Student: The target is a Spaetzle domain-containing protein from Atta.

Target sequence: MLAKNSSLLHYAYEDVIALSPRLDNEEEPLCLSMERLIRPKTAINVKNQWMYIVQAGKNFFQSIRIEACKEQDGKCRMIDNFAEGYVTMCKQKYIYRELSAISEGGEIVRDYFRLPASCCCHVQFQAIEEKARIRSIS

Starting nanobody: QVQLQESGGGLVQAGGSLRLSCAVSGITFSSYDYYWYRQAPGKQRELVAIISPDGATLYADSAKGRFTISRDNTKNTVYLQMDNLKPEDTAVYYCNARNYIDNYWGQGTQVTVSS

Here is the predicted structure of the unmutated complex.
């Protein structure tokens, strides 16, 4: 109900501010990401349902810090030939955040919503294990 | 070059149907949420429907029961099936591709519903 007001236009989210990357000059991330503070207007709950998120006027906002991979499934930086047969890739990690949302009946409810939390480098052995698994299944 | 090209608009009588298409190129189609928005003259652009990569959908109240959003990942195309059209549905309809990094818009297609 509150989130349906014309002033908000039902966007998926609204940026509150763009956050500067927290960079230690001596440490560099293996996966580039974008950190943002957002006000979600819609989100997907744990049951894979889209819901409107309460963002009430002037006095109540549900702001969430997120971190999104710039290139999900892209090769991790700075690692050339990690090990023979291994590949690296950047994976988007998610967390569940409890937010107030609007049910189908127009009532305010609390639910858990999956939001991007971090971007992590993953290492996977592909050459032998993947082929063997495929053959054993068939 | 990212392109979202809408098509399928036109003139239709009230009670009729139209199917809008949004052909997408220049991005990894399966990685985005897709939205349909519409904007009538003198009014703010409003959400019509959303579809996630996993097929979860959300409809504005004005669209529920009459409009159906879908996506075809093999054709890189998003659809909006609009049934039982009313004069109030007259607007330019926009396709929008979003994730938490990118936000791409199409140029829109005109839908006109005569009484």
């Amino acid at each position: 109900m509150l989130a349906k007001n014309s002033s908000l236009l039902h966007y998926a989210y609204e940026d509150v501010i763009a956050l500067s990357p927290r960079l230690d000059n001596e440490e560099e991330p293996l996966c580039l990401s974008m950190e943002r503070l957002i006000r979600p207007k819609t989100a997907i709950n744990v049951k894979n349902q889209w819901m409107y998120i309460v963002q009430a006027g002037k006095n109540f906002f549900q702001s969430i810090r997120i971190e999104a991979c710039k290139e999900q499934d892209g090769k991790c930086r700075m690692i050339d030939n990690f090990a023979e047969g291994y590949v690296t890739m950047c994976k988007q990690k998610y967390i569940y955040r409890e937010l107030s949302a609007i049910s189908e009946g127009g009532e305010i409810v609390r639910d858990y919503f999956r939001l991007p939390a971090s971007c992590c480098c993953h290492v996977q052995f592909q050459a032998i294990e993947e082929k063997a698994r495929i053959r054993s299944i068939s | 070059q990212v392109q979202l090209q809408e098509s399928g608009g036109g003139l239709v009588q009230a009670g009729g149907s139209l199917r809008l298409s949004c052909a997408v190129s220049g991005i990894t189609f399966s990685s985005y949420d897709y939205y349909w928005y519409r904007q009538a003259p003198g009014k703010q652009r409003e959400l019509v429907a959303i579809i996630s990569p996993d097929g979860a959908t959300l409809y504005a109240d004005s669209a529920k029961g009459r409009f159906t959003i879908s996506r075809d990942n093999t054709k890189n195309t998003v659809y909006l099936q609009m049934d039982n059209l009313k004069p109030e549905d007259t607007a330019v309809y926009y396709c929008n591709a979003r994730n938490y990094i990118d936000n791409y818009w199409g140029q829109g297609t005109q839908v006109t519903v005569s009484s």

All structures and effects here come from computation, not from experiment.

Numbering each chain sequentially, how does the binder mutant D33->E/Y35->G/Y100->D fare?

Tutor: It is expected to be a far weaker binder than the start. Originally, D33 and Y35 in CDR1 touch target W50 and A12, respectively. Y100 in CDR3 sits among target Y13, I38, I66 and P116, with a backbone hydrogen bond to R36. The mutant has no reliable pose. A charge probably suits that nonpolar patch poorly, but the three effects cannot be separated.

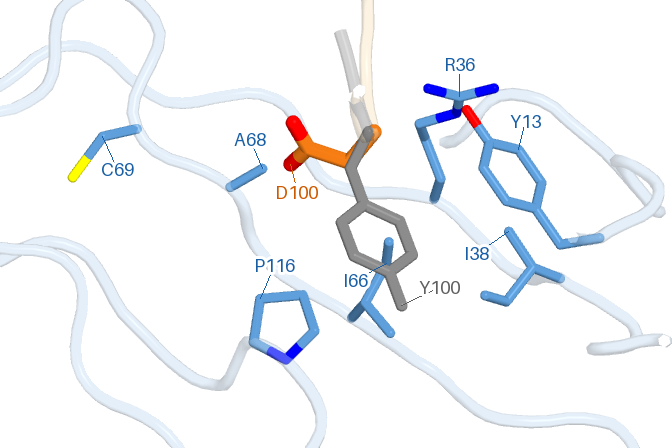
Y100->D is overlaid on the earlier pose near target Y13, I38, I66 and P116, with the old side chain gray, the new one orange and target residues blue. Only one of the repeated predictions is pictured each time, with dashes for its possible hydrogen bonds; a bond that most other predictions lack is treated as absent in the text.

Student: What about S52->L/D54->T in CDR2 with R98->M in CDR3?

Tutor: That is computed to be strongly unfavorable. Binder S52 lies against target W50, while D54 grazes target N48 and R98 grazes target A12 and Y13. The mutant cannot be placed with confidence, so crowding of W50 by leucine is only a guess.

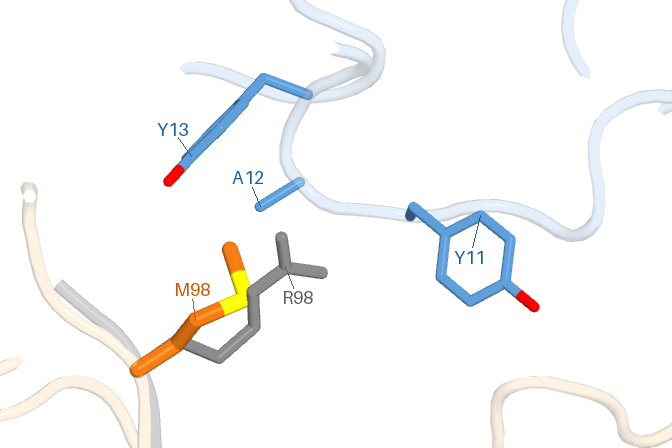
R98->M is overlaid on the earlier pose beside target Y11, A12 and Y13.

Student: And N99->L/I101->V, both in CDR3?

Tutor: The pair is expected to hurt badly. In the start, N99 brushes target Y13, and I101 rests on target M34 and A68. No dependable pose emerges, and those old contacts do not explain so large a loss.

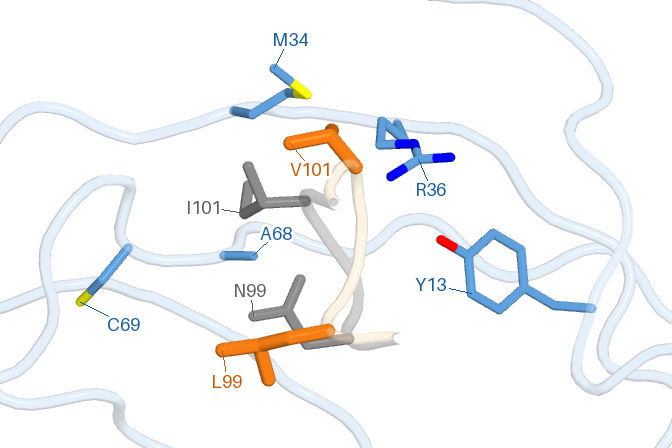
N99->L/I101->V is laid onto the earlier pose near target Y13, M34 and A68.

Student: What does removing two acidic side chains with D33->N/D102->G do?

Tutor: It is computed to be unfavorable. Binder D33 contacts target W50, whereas D102 in CDR3 has no steady partner. The mutant's placement is uncertain, leaving the cause open.

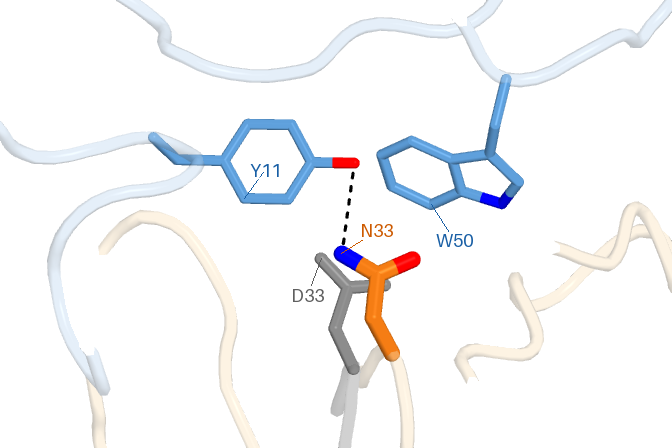
D33->N is shown with target Y11 and W50.

Student: How about D33->T/T57->N?

Tutor: It is expected to make little difference, so the start remains the running best. The pose shifts, but T33 meets target W50 as aspartate does, and CDR2 position 57 still only skims that ring. A charge at 33 seems dispensable.

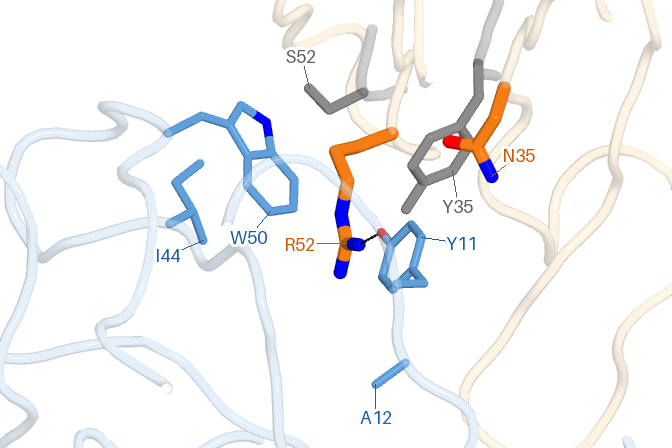
D33->N is set aside here for S52->R/Y35->N.

Hold that ordering: between those two mutants comes Y35->N/S52->R/Y59->N, which is expected to be a far weaker binder. In the start, Y35 touches target A12, S52 touches target W50, and Y59 in CDR2 grazes target Y52. That mutant has no trustworthy pose, though arginine, like leucine, may be too large for position 52.

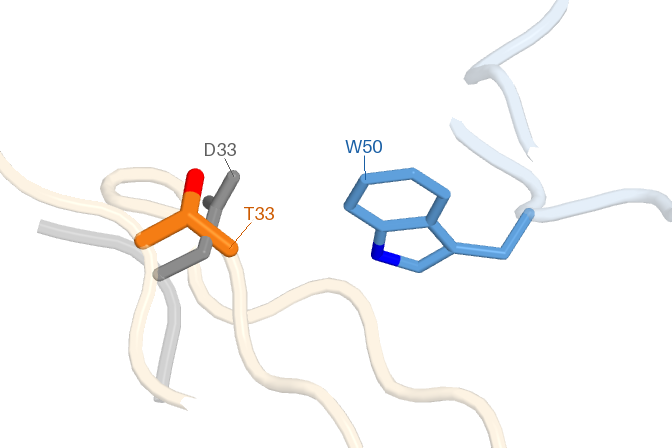
D33->T is shown beside target W50.

Student: What happens with D54->E/R98->Y?

Tutor: It is computed to be favorable and becomes the running best. Where D54 only grazes target N48, E54 forms a salt bridge with target R114, plausibly thanks to its extra reach. Y98 replaces arginine's glancing contacts with packing against target Y13 and E14 and a hydrogen bond to E14. Either mutation, or both, could supply the gain.

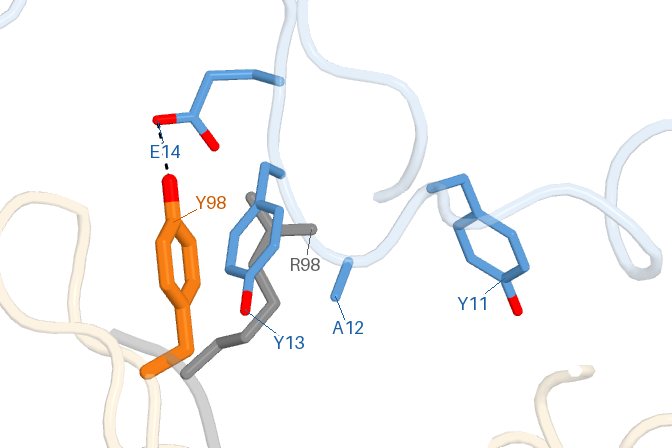
R98->Y is shown with target Y11, A12, Y13 and E14.

Student: On that background, what about G55->L/Y100->H/D102->N?

Tutor: A weaker binder is expected. Y100 in the running best contacts target E14, I38, I66 and P116. H100 keeps the last two and the backbone bond to target R36, suggesting that the smaller, more polar ring covers the patch less well. CDR2 position 55 still has no steady partner, and 102 loses a faint touch on target K70. New contacts from binder Y35 and I101 evidently do not compensate.

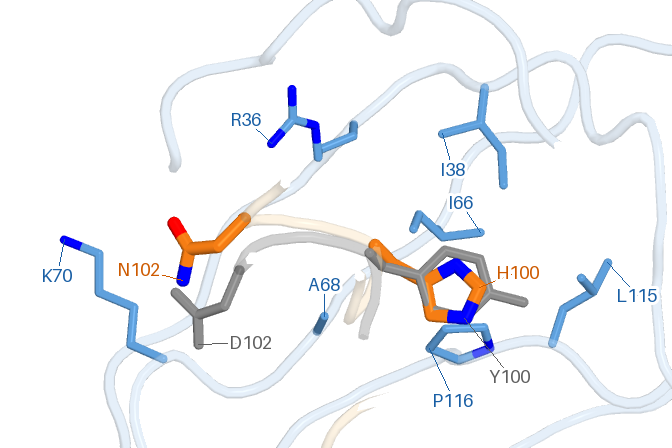
Y100->H/D102->N is shown with target R36, I38, I66, K70 and P116.

Student: And S31->G/I50->A/Y100->D?

Tutor: These are expected to hurt. D100 retains the backbone bond to target R36 but packs only against P116, again suggesting that this patch prefers a large ring. G31 in CDR1 loses serine's light touch on target Q72 and D73. A50 in CDR2 still meets target W50, and binder Y35, E54 and A56 add contacts around target W50 and N48.

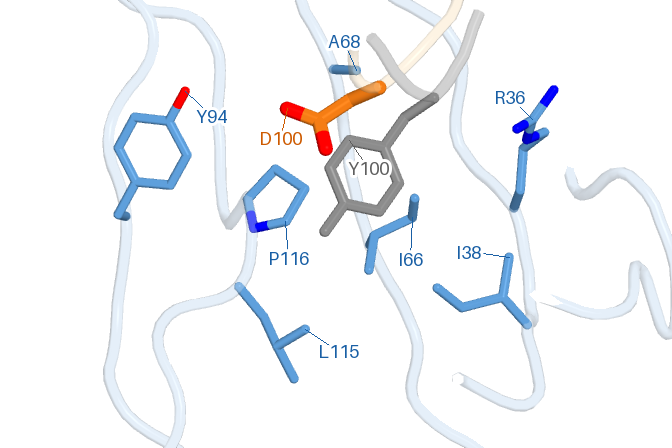
Y100->D is shown among target R36, I38, I66 and P116.

Student: How does S52->F/Y98->F compare?

Tutor: It is computed to be highly unfavorable, with no reliable pose. F98 lacks the hydroxyl that may provide Y98's hydrogen bond to target E14, and F52 adds bulk where serine meets target W50. Every mutant enlarging 52 fares much worse, though each carries other mutations too.

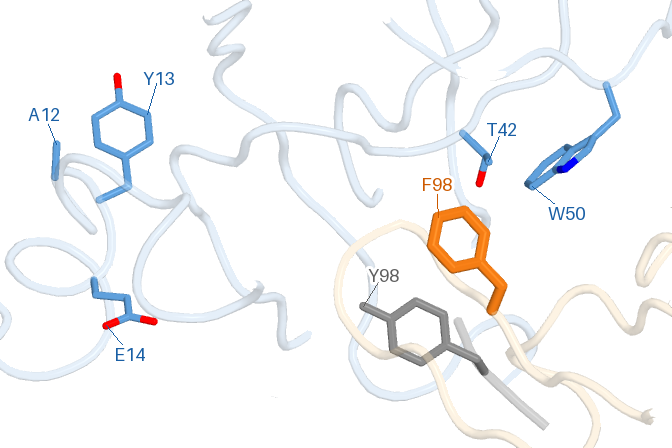
Y98->F is shown with target A12, Y13 and E14.

Student: What about Y35->T/Y98->L?

Tutor: This mutant is expected to be a weaker binder. Position 35 leaves target A12, and 98 leaves target Y13 and E14. In a shifted pose, T35 hydrogen-bonds to target H10, L98 leans on that same histidine, and binder W105 reaches target L9. These contacts seem a poor exchange for those of the two tyrosines.

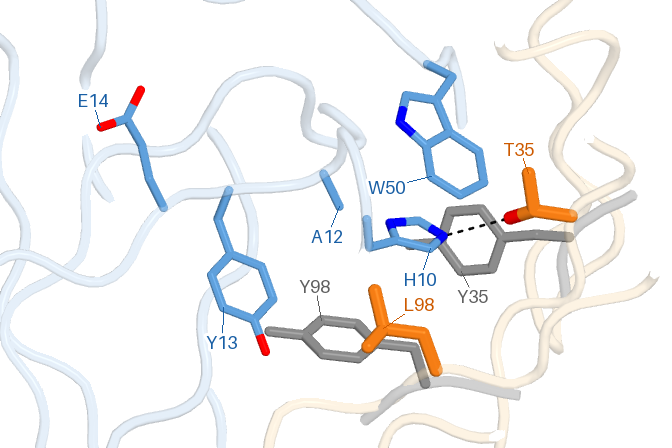
Y35->T/Y98->L is shown with target H10, A12, Y13 and E14.

Student: What does A56->I/L58->K do in CDR2?

Tutor: It is expected to help, and both mutations join the running best. A56 packs only against target N48, whereas I56 also reaches I44 and W50 and makes a backbone hydrogen bond to W50. A larger aliphatic group plausibly covers this surface better. K58 keeps leucine's contacts with target W50 and Y52 but gives up T42.

The pose shifts too: binder Y35 and I50 engage target T42, and framework L47 meets target Y52, while contacts with target A12, Y13 and K70 are lost. Neither mutation can take sole credit.

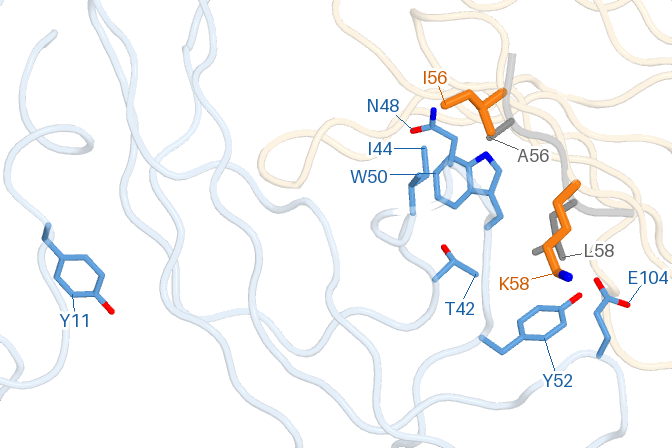
A56->I/L58->K is shown with target T42, I44, N48, W50 and Y52.

Student: And S30->Y/T57->V/I101->V?

Tutor: That is computed to be about neutral and is not carried forward. Y30 in CDR1 gains only a faint touch on target Q72 and D73, and V57 still skims target W50. V101 keeps target M34 and A68, adding K70 and a backbone bond to R36. The shifted pose gains contacts through binder K58 and Y98 but loses Y35's hydrogen bond to target T42, so the changes may offset one another.

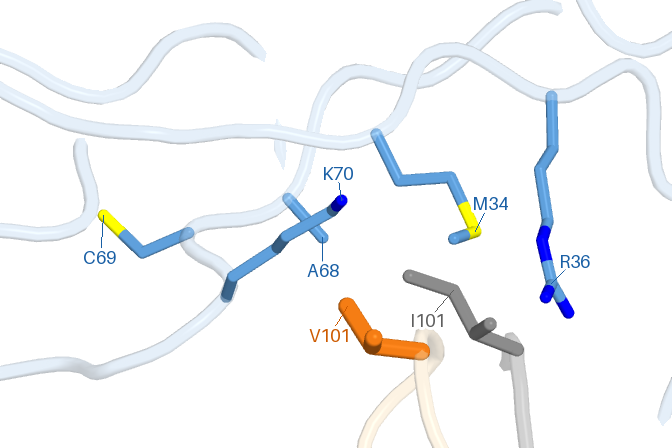
I101->V is shown with target M34, R36, A68 and K70.

Student: How does S31->T/I56->L/I101->L fare?

Tutor: A stronger binder is expected, making this the running best. T31 settles against target Q72, which serine only brushes. L56 keeps target I44, N48 and the backbone bond to W50, though it stops packing against W50. L101 retains target M34 and A68 and adds R36 and K70, plus a backbone bond to R36. Better shape matching may explain the shared gain, despite the loss of binder Y35's bond to target T42 and Y100's contact with target L115.

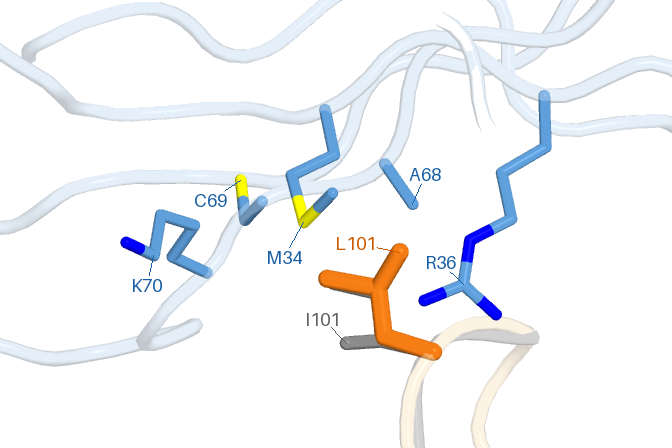
I101->L is shown near target M34, R36, A68 and K70, with the old binder laid onto the new pose.

Student: What about Y98->L/Y100->F?

Tutor: It is expected to hurt greatly, so the running best stands. L98 keeps target Y13 and adds A12, while F100 keeps tyrosine's contacts and adds target L115. Binder T31 loses target Q72, and L101 stops packing against target R36, but the contacts do not readily explain so large a drop.

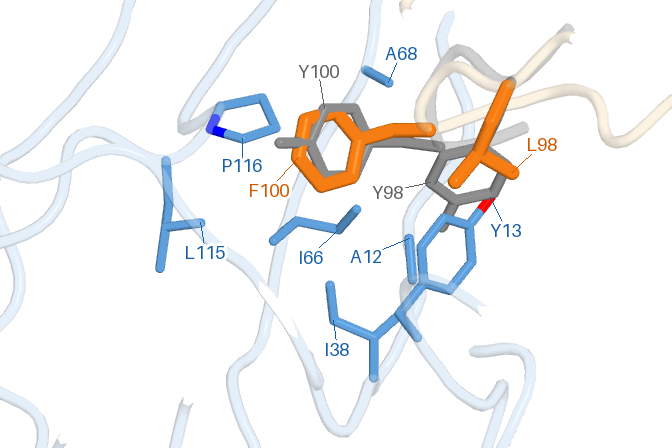
Y98->L/Y100->F is shown with target A12, Y13, I38, I66, L115 and P116.

Student: Which design is best overall?

Tutor: The one carrying S31->T/D54->E/A56->L/L58->K/R98->Y/I101->L. It is expected to be a far stronger binder than the start, and its interface is predicted with confidence.

Final sequence: QVQLQESGGGLVQAGGSLRLSCAVSGITFSTYDYYWYRQAPGKQRELVAIISPEGLTKYADSAKGRFTISRDNTKNTVYLQMDNLKPEDTAVYYCNAYNYLDNYWGQGTQVTVSS

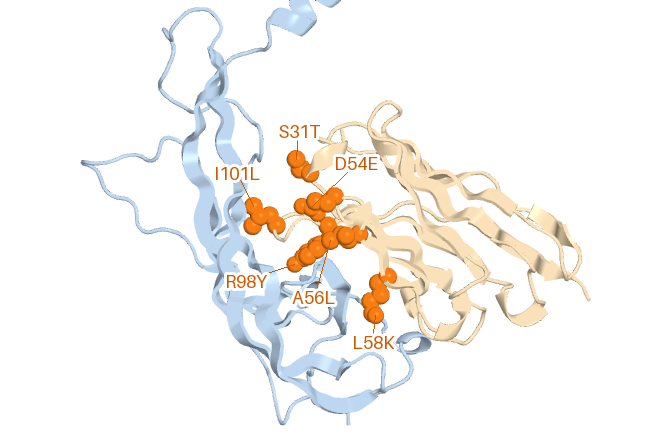
The whole final complex shows the target in pale blue and the binder in pale orange, with side chains that differ from the start as orange spheres.

Student: What does this target want from a binder?

Tutor: The predictions favor covering two patches. Target W50 is surrounded by binder D33, I50, S52 and K58, with threonine apparently tolerated at 33. Nearby, the favored designs put a large aliphatic residue at 56 against target I44 and N48. Salt bridges link binder E54 to target R114 and framework K64 to target E104.

At the other patch, the predictions favor tyrosine at 100 against target I38, I66 and P116, and leucine at 101 against target M34 and A68, both with backbone bonds to target R36. Tyrosine at 98 meets target Y13, and threonine at 31 meets target Q72.

They disfavor mutants that enlarge binder S52 or replace Y35, Y98 or Y100. Because every mutant combines mutations, these single-position preferences remain inferences.